The surface this binder covers is helical and rich in lysine and arginine, with a few acidic and nonpolar side chains among them. It belongs to small ribosomal subunit protein bS20 from Erysipelotrichaceae.

Target sequence: MAIIASNAKRTKTNRKSEAANKSQRSSLKTSLRSFNSAIESGDKEKAEILFNQSNSLLDKSITSNIHHKNYVARKKSDLSLKLNSLK

The binder is a 119-residue nanobody, which starts as: QVQLVESGGGLVQAGGSLRLSCGASGTISSFNEMGWYRQASGKQRELVASIRSSGRAAYADSVKGRFTISRDNAKNTVYLQMNSLKPEDTAVYYCKAENETERYDYEYWGQGTQVTVSS

Computed backbone of the complex, before any changes:
């Protein structure tokens, strides 16, 4: 019944990942909110800074198993489209 | 549970118009962002237009000047007016709504509605 030891290890990893993921999700969420606020106010310089910050946090979310690569690719494309709309 | 229901798709001749609607059912009172995505056969899903609760909209370059997104915050409904349709606009159109909460990002998706533009 080696399956039981394997499941216990995955369960522990999931709990630690959940705690770390909540912190990383909060940071990513804050960055995306700030980006959207800069877009809404028309502040192109701030939006560009937050665009780069948000892309970095999105990339980190893949390696931390917070988001799938497809979600990240879509969000990055969305950020680019929104930033471009300021021009 | 929140469900998004699209309507207004169909077959239309090039140069024609369609208006898509997407209504939300359930208990959530408002969304921070609503939008329309599309997926043509063999292609990745792409953002067509999005609109914030403030009314600020963003559009893909390929649809600017032809498509208009709007929303009715009281009804949690988003619309896409599509004018001057081209065969390249043929795709399944998906409604998306997003609620930015302290704990989770909730993305809600509709089932999609087919838009076919014949030449």
């Amino acid at each position: 019944m080696a399956i039981i030891a394997s499941n216990a290890k995955r369960t522990k990893t999931n709990r630690k990942s959940e705690a770390a993921n909540k912190s990383q999700r909060s940071s990513l969420k804050t960055s995306l909110r700030s980006f959207n606020s800069a877009i809404e106010s028309g502040d192109k310089e701030k939006a560009e800074i937050l665009f780069n910050q948000s892309n970095s946090l999105l990339d980190k979310s893949i390696t931390s198993n917070i988001h799938h690569k497809n979600y990240v690719a879509r969000k990055k494309s969305d950020l680019s489209l929104k930033l471009n709309s300021l021009k | 549970q929140v469900q998004l229901v699209e309507s207004g798709g169909g077959l239309v001749q090039a140069g024609g118009s369609l208006r898509l609607s997407c209504g939300a059912s359930g208990t959530i009172s408002s969304f921070n962002e609503m939008g329309w995505y599309r997926q043509a056969s063999g292609k990745q899903r792409e953002l067509v237009a999005s609109i914030r609760s403030s009314g600020r909209a963003a559009y893909a370059d390929s649809v600017k000047g032809r498509f208009t997104i709007s929303r009715d915050n009281a009804k949690n409904t988003v619309y896409l007016q599509m004018n001057s349709l081209k065969p390249e606009d043929t795709a399944v159109y998906y409604c998306k709504a997003e609620n930015e909460t302290e704990r989770y990002d909730y993305e809600y998706w509709g089932q999609g509605t087919q838009v076919t533009v014949s030449s």

All structures and outcomes here are computed from modelled interfaces rather than measured. Numbering runs sequentially along each chain, without an antibody scheme. Edits are always to the binder, and each variant is compared with the parent sequence, the best design up to that point.

Y59 in CDR2 only grazes target L81. Does Y59S improve predicted binding?

Result: No, predicted binding is on a par, and the parent sequence stays. Serine grazes L81 too, so the ring seems to contribute little.

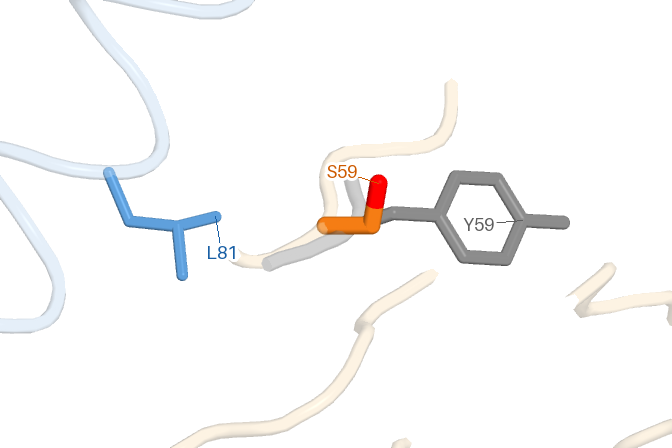
Y59S beside target L81, with the old side chain gray, the new one orange and target residues blue. Throughout, dashed lines are the polar contacts of just the one model drawn; some don't hold up in repeat predictions, and the text doesn't count them.

E98 in CDR3 forms a salt bridge with target K75. Does E98D compromise modelled binding?

Result: No, it about matches the parent sequence, which is retained. The shorter aspartate makes no steady contact, suggesting that this bridge is dispensable here.

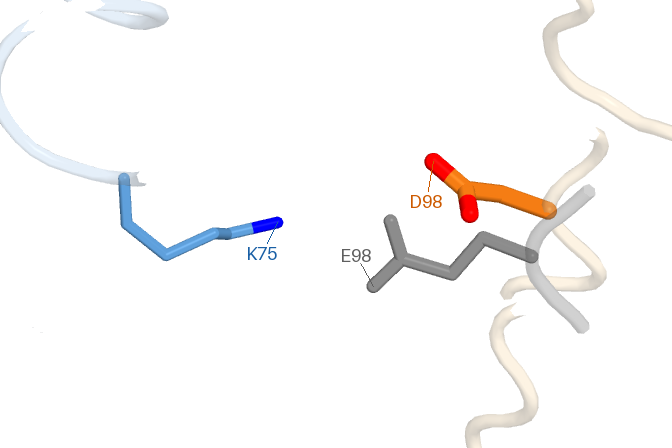
E98D with target K75.

R52 in CDR2 lies against target N36 and E40, pairing with E40 but sitting near positive K82. Would R52F be expected to raise or lower binding?

Result: Raise it, most likely, and R52F is carried forward. Phenylalanine rests on target N36, I39 and E40, and binder S54 now meets E40. Added nonpolar contact and relief from repulsion probably outweigh the lost salt bridge.

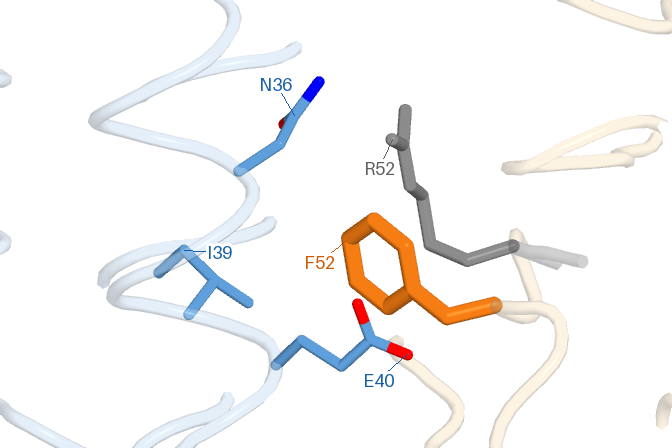
R52F with target N36, I39 and E40.

K96 in CDR3 sits close to the like charges of target R74 and K75. What is the expected effect of K96W?

Result: It is expected to enhance binding and joins the parent sequence. Tryptophan only brushes R74, so the benefit probably comes from removing repulsion.

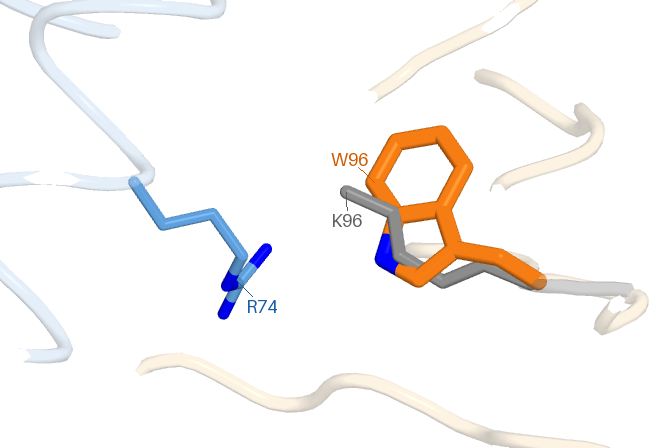
K96W with target R74, the old binder laid onto the new pose.

R56 in CDR2 leans on target E40, and E100 in CDR3 on target R33. How is R56K+E100Y predicted to affect complex formation?

Result: Complex formation is predicted to be favoured, and both edits are kept. Lysine stays against E40, while tyrosine lies on R33 and hydrogen-bonds to target N36. That bond may help, though the two effects cannot be separated.

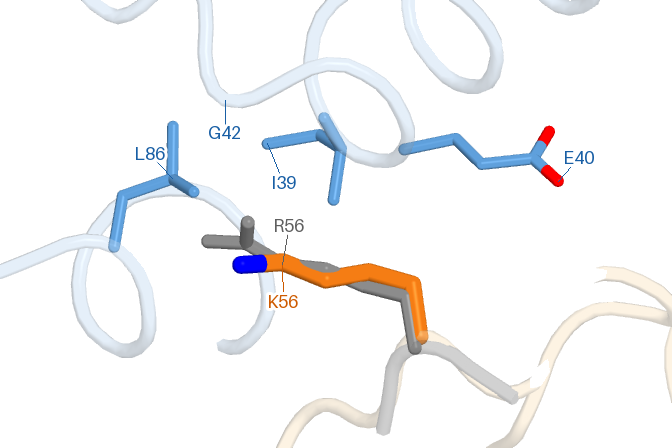
R56K with target I39, E40, G42 and L86.

K56 rests on target E40, and D105 in CDR3 forms a salt bridge with target R33. Does K56R+D105E reduce predicted affinity?

Result: Yes, predicted affinity decreases, so neither edit is adopted. Arginine adds a hydrogen bond to the target's I39 backbone, but E105 lies against target K29 without the R33 bridge. Binder contacts with target L81 and S85 also go, and any of these losses could matter.

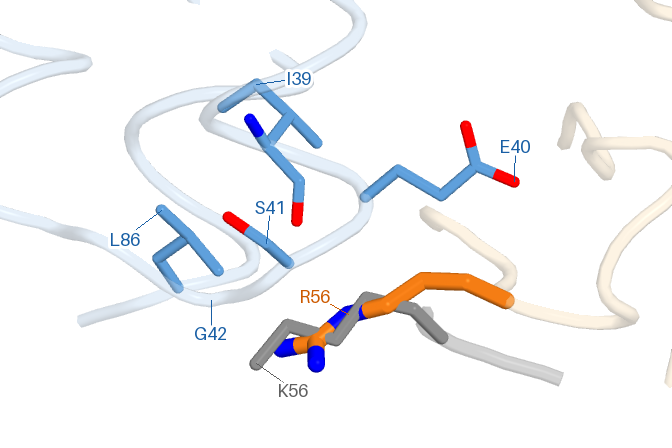
K56R with target I39, E40, S41, G42 and L86.

F52 covers target N36, I39 and E40, while S54 in CDR2 hydrogen-bonds to E40. Does F52S+S54R improve modelled binding?

Result: No, modelled binding declines sharply, and the variant is dropped. S52 hydrogen-bonds to E40 and R54 lies against it, but the ring's broad contact is gone. Salt bridges to target R33 and K75 also disappear, so the cost may extend beyond CDR2.

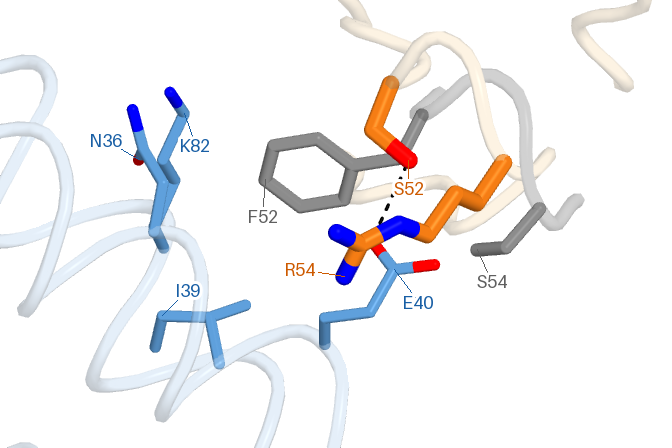
F52S+S54R with target N36, I39, E40 and K82.

Y100 lies on target R33 and bonds to N36, which F52 also touches along with I39 and E40. Does F52S+Y100F compromise predicted binding?

Result: Yes, the prediction is far worse, and the parent sequence stands. The binder shifts, with S52 bonding to E40 and F100 lying on target K29 and R33, without the N36 bond. F52S is common to both steep falls, making it the likelier cause.

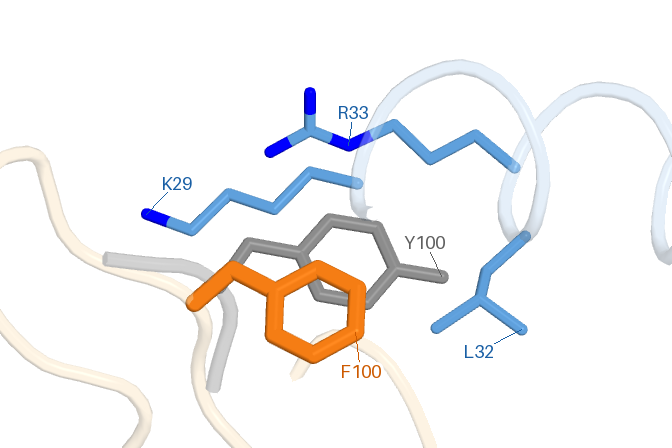
Y100F with target K29, L32 and R33, the old binder laid onto the new pose.

With F52 seated on target N36, I39 and E40, would F52T alone be expected to raise or lower binding?

Result: Lower it greatly, most likely, so phenylalanine stays. Threonine hardly reaches E40, and the pose moves. This single edit suggests that a small polar side chain cannot replace the ring as an anchor.

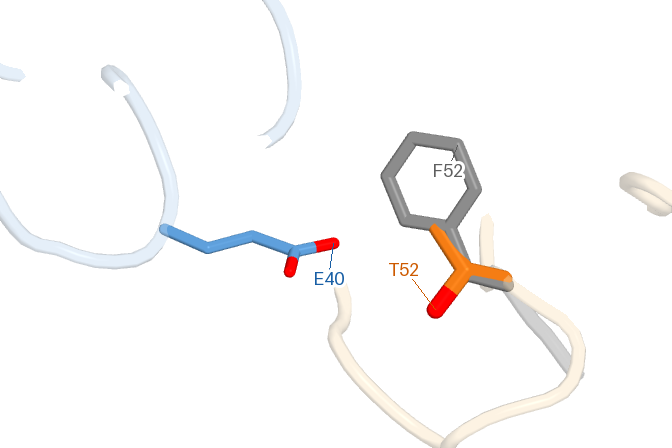
F52T with target E40, the old binder laid onto the new pose.

E107 in CDR3 forms salt bridges with target R74 and K75. What is the expected effect of E107K?

Result: It is expected to diminish binding and is set aside. Lysine puts a like charge near K75, and binder Y37, E98 and W109 lose contacts with R74 or K75. The acid probably holds this cluster together.

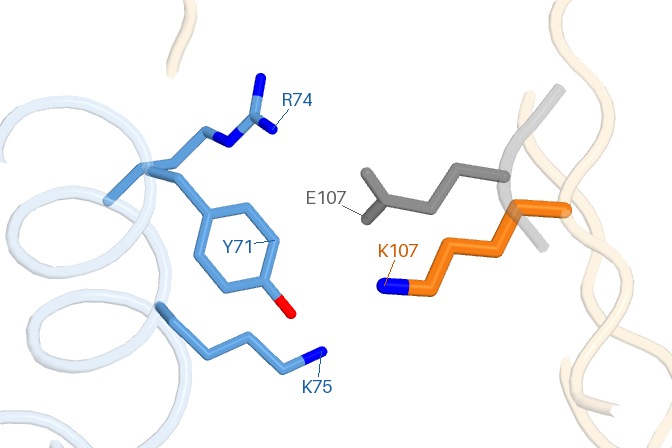
E107K with target Y71, R74 and K75.

E33 in CDR1 pairs with target K82, W96 skims target R74 and K75, and the backbone of T101 in CDR3 bonds to target R33. What is predicted for E33H+W96K+T101E?

Result: Complex formation is predicted to be strongly disfavoured, and nothing is kept. H33 touches K82 without a salt bridge, while E101 preserves the backbone bond. K96 pairs with target D78 but sits near K75 and K82. Renewed repulsion and the missing bridge may both contribute.

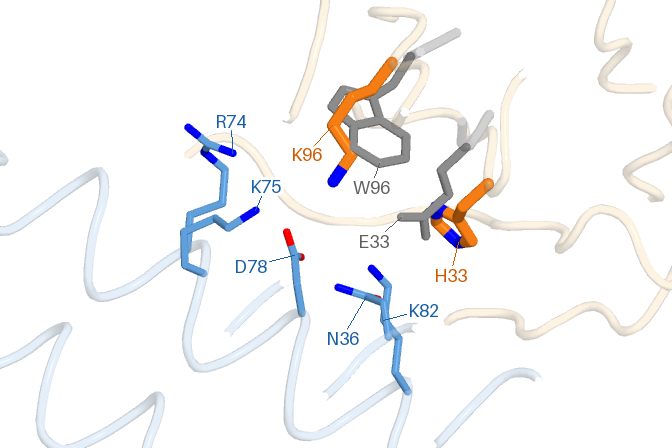
W96K and E33H with target N36, R74, K75, D78 and K82.

Y104 in CDR3 makes only glancing contact with target K29 and R33. Does Y104E reduce modelled affinity?

Result: No, modelled affinity seems steady, and the parent sequence is unchanged. Glutamate is just as loosely engaged, so nearby negative charge apparently is not enough by itself.

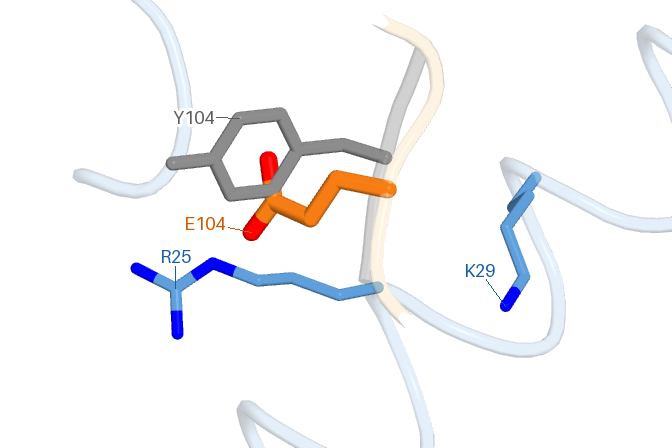
Y104E with target R25 and K29.

S54 touches target E40 and hydrogen-bonds to it. Does S54T improve predicted binding?

Result: No, predicted binding is level, so serine remains. Threonine's hydroxyl can do the same job, and its extra methyl seems to add nothing.

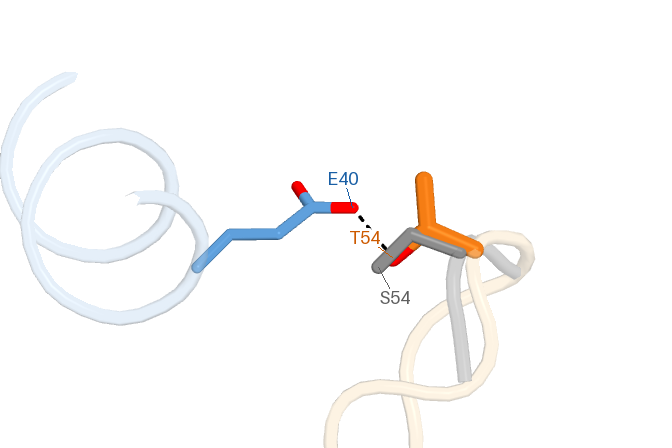
S54T with target E40.

E107 pairs with both target R74 and K75. Does the uncharged replacement E107V compromise modelled binding?

Result: Yes, severely in the model, and glutamate stays. Valine finds no steady partner, and the same neighbouring contacts vanish as with lysine. Removing the acid is therefore costly even without repulsion, though the contacts do not explain why valine fares worse.

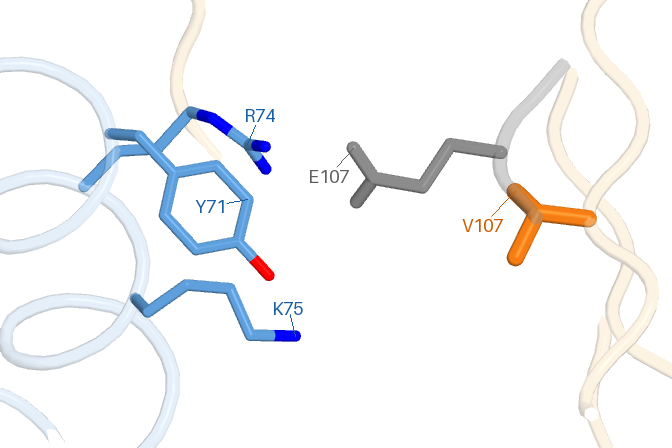
E107V with target Y71, R74 and K75.

F52 contacts target N36, I39 and E40, Y100 contacts R33 and N36, and E107 bridges R74 and K75. Would F52L+Y100M+E107K be expected to raise or lower binding?

Result: Lower it, most likely, and all three are discarded. L52 retains N36 and E40, M100 moves to target K29 and L32, and K107 lies on target Y71. Binder Y37 loses its hydrogen bonds. E107K was unfavourable alone, so the other edits cannot be judged.

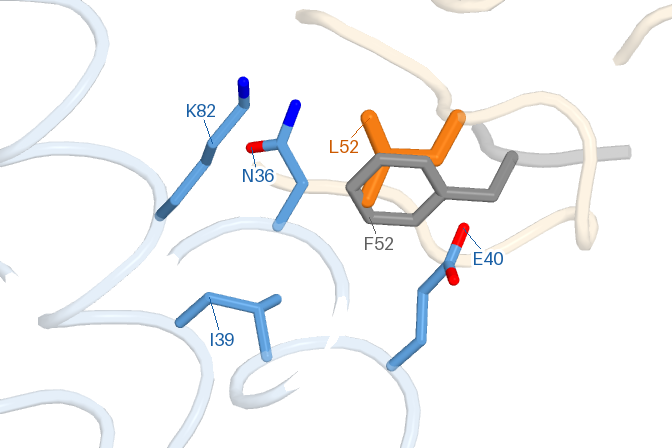
F52L with target N36, I39, E40 and K82.

Y59's backbone now bonds to target S85. In CDR3, R103 grazes target K29, and Y104 grazes K29 and R33. What is the expected effect of Y59S+R103E+Y104D?

Result: It is expected to enhance binding and becomes the parent sequence. D104 forms a salt bridge with target R25, E103's backbone bonds to K29, and S59 only brushes target L81 and S85. F52 loses touch with target I39. Since Y59S was neutral earlier, a more acidic loop facing a basic helix is the likely explanation.

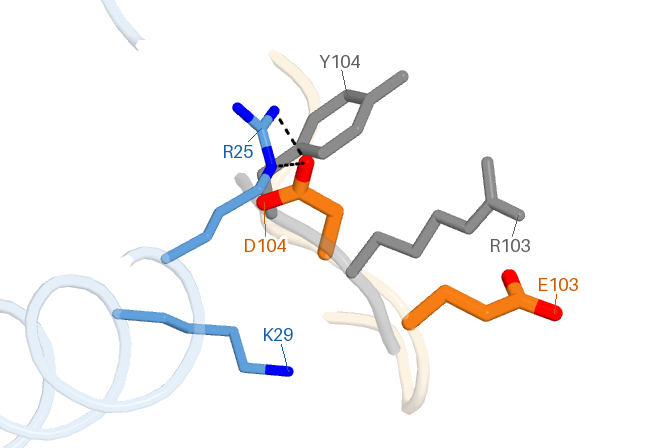
Y104D and R103E with target R25 and K29.

In CDR2, K56 leans on target E40 and A58 on target K82. How is K56N+A58H predicted to affect complex formation?

Result: Complex formation is predicted to be disfavoured, so neither is retained. N56 bonds to the E40 backbone, while H58 touches target I39 and bonds to S85. However, binder A60 and D105 lose packing against target L81 and R33, perhaps because the bulkier histidine alters the fit.

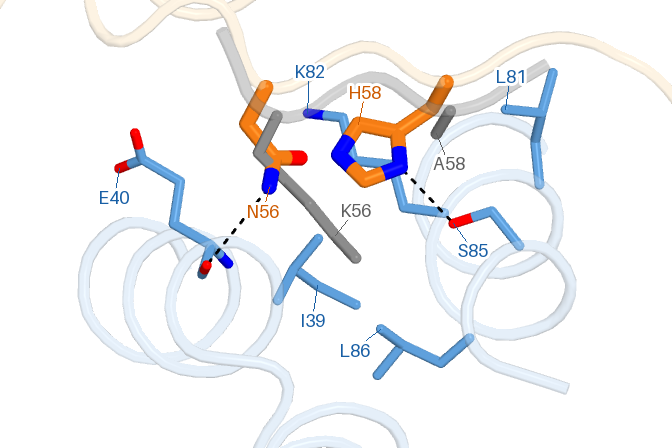
A58H and K56N with target I39, E40, L81, K82, S85 and L86.

S50 in CDR2 scarcely meets target K82, Y100 engages target R33 and N36, and D104 pairs with target R25. Does S50K+Y100F+D104S reduce predicted affinity?

Result: Yes, predicted affinity falls, and the parent sequence holds. K50 pairs with target D78, but binder Y37 loses its bonds to R74 and D78. F100 spreads over target K29, L32 and R33, and S104 bonds to K29 through its backbone. Losing the Y37, N36 and R25 interactions may outweigh these gains.

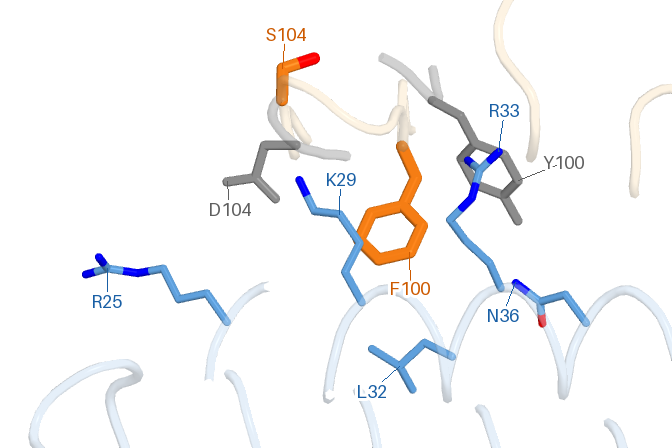
Y100F and D104S with target R25, K29, L32, R33 and N36.

Y100 rests on target R33 and hydrogen-bonds to N36. Does Y100G improve modelled binding?

Result: No, modelled binding declines, so tyrosine stays. Glycine hardly contacts R33, and binder D105 loses its salt bridge there. Tyrosine probably both grips the target and steadies the loop.

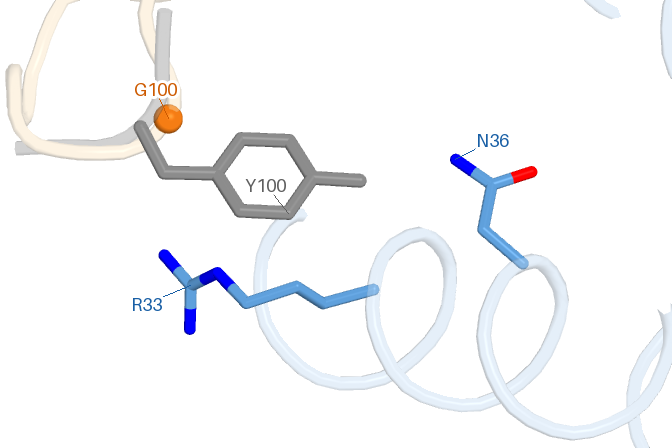
Y100G with target R33 and N36.

The best design overall carries R52F+R56K+Y59S+K96W+E100Y+R103E+Y104D. It is predicted to bind far better than the start, with a confidently modelled interface.

Final sequence: QVQLVESGGGLVQAGGSLRLSCGASGTISSFNEMGWYRQASGKQRELVASIFSSGKAASADSVKGRFTISRDNAKNTVYLQMNSLKPEDTAVYYCWAENYTEEDDYEYWGQGTQVTVSS

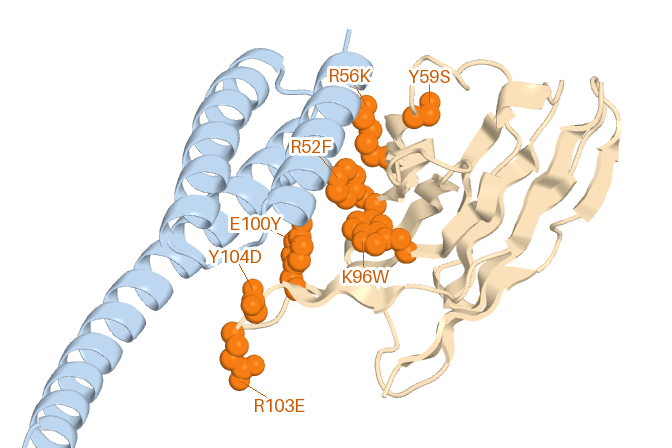
The final complex, with the target pale blue, the binder pale orange and side chains that differ from the start as orange spheres.

What does this target want from a binder? The predictions favour acids facing its basic residues, most clearly binder E107 against target R74 and K75. Binder E33, D104 and D105 also pair with target K82, R25 and R33 respectively, although their individual worth is not isolated. The models prefer phenylalanine at binder position 52, over target N36 and E40, tyrosine at 100, against R33 and N36, and uncharged tryptophan over lysine at 96. Framework Y37, L47 and W109 complete the interface around target R74, D78 and L81.

Some positions look tolerant: serine or threonine at 54, tyrosine or serine at 59, and either acid at 98. The predictions argue against small polar residues at 52, glycine at 100, loss of the acid at 107, and positive charge beside target R74 and K75.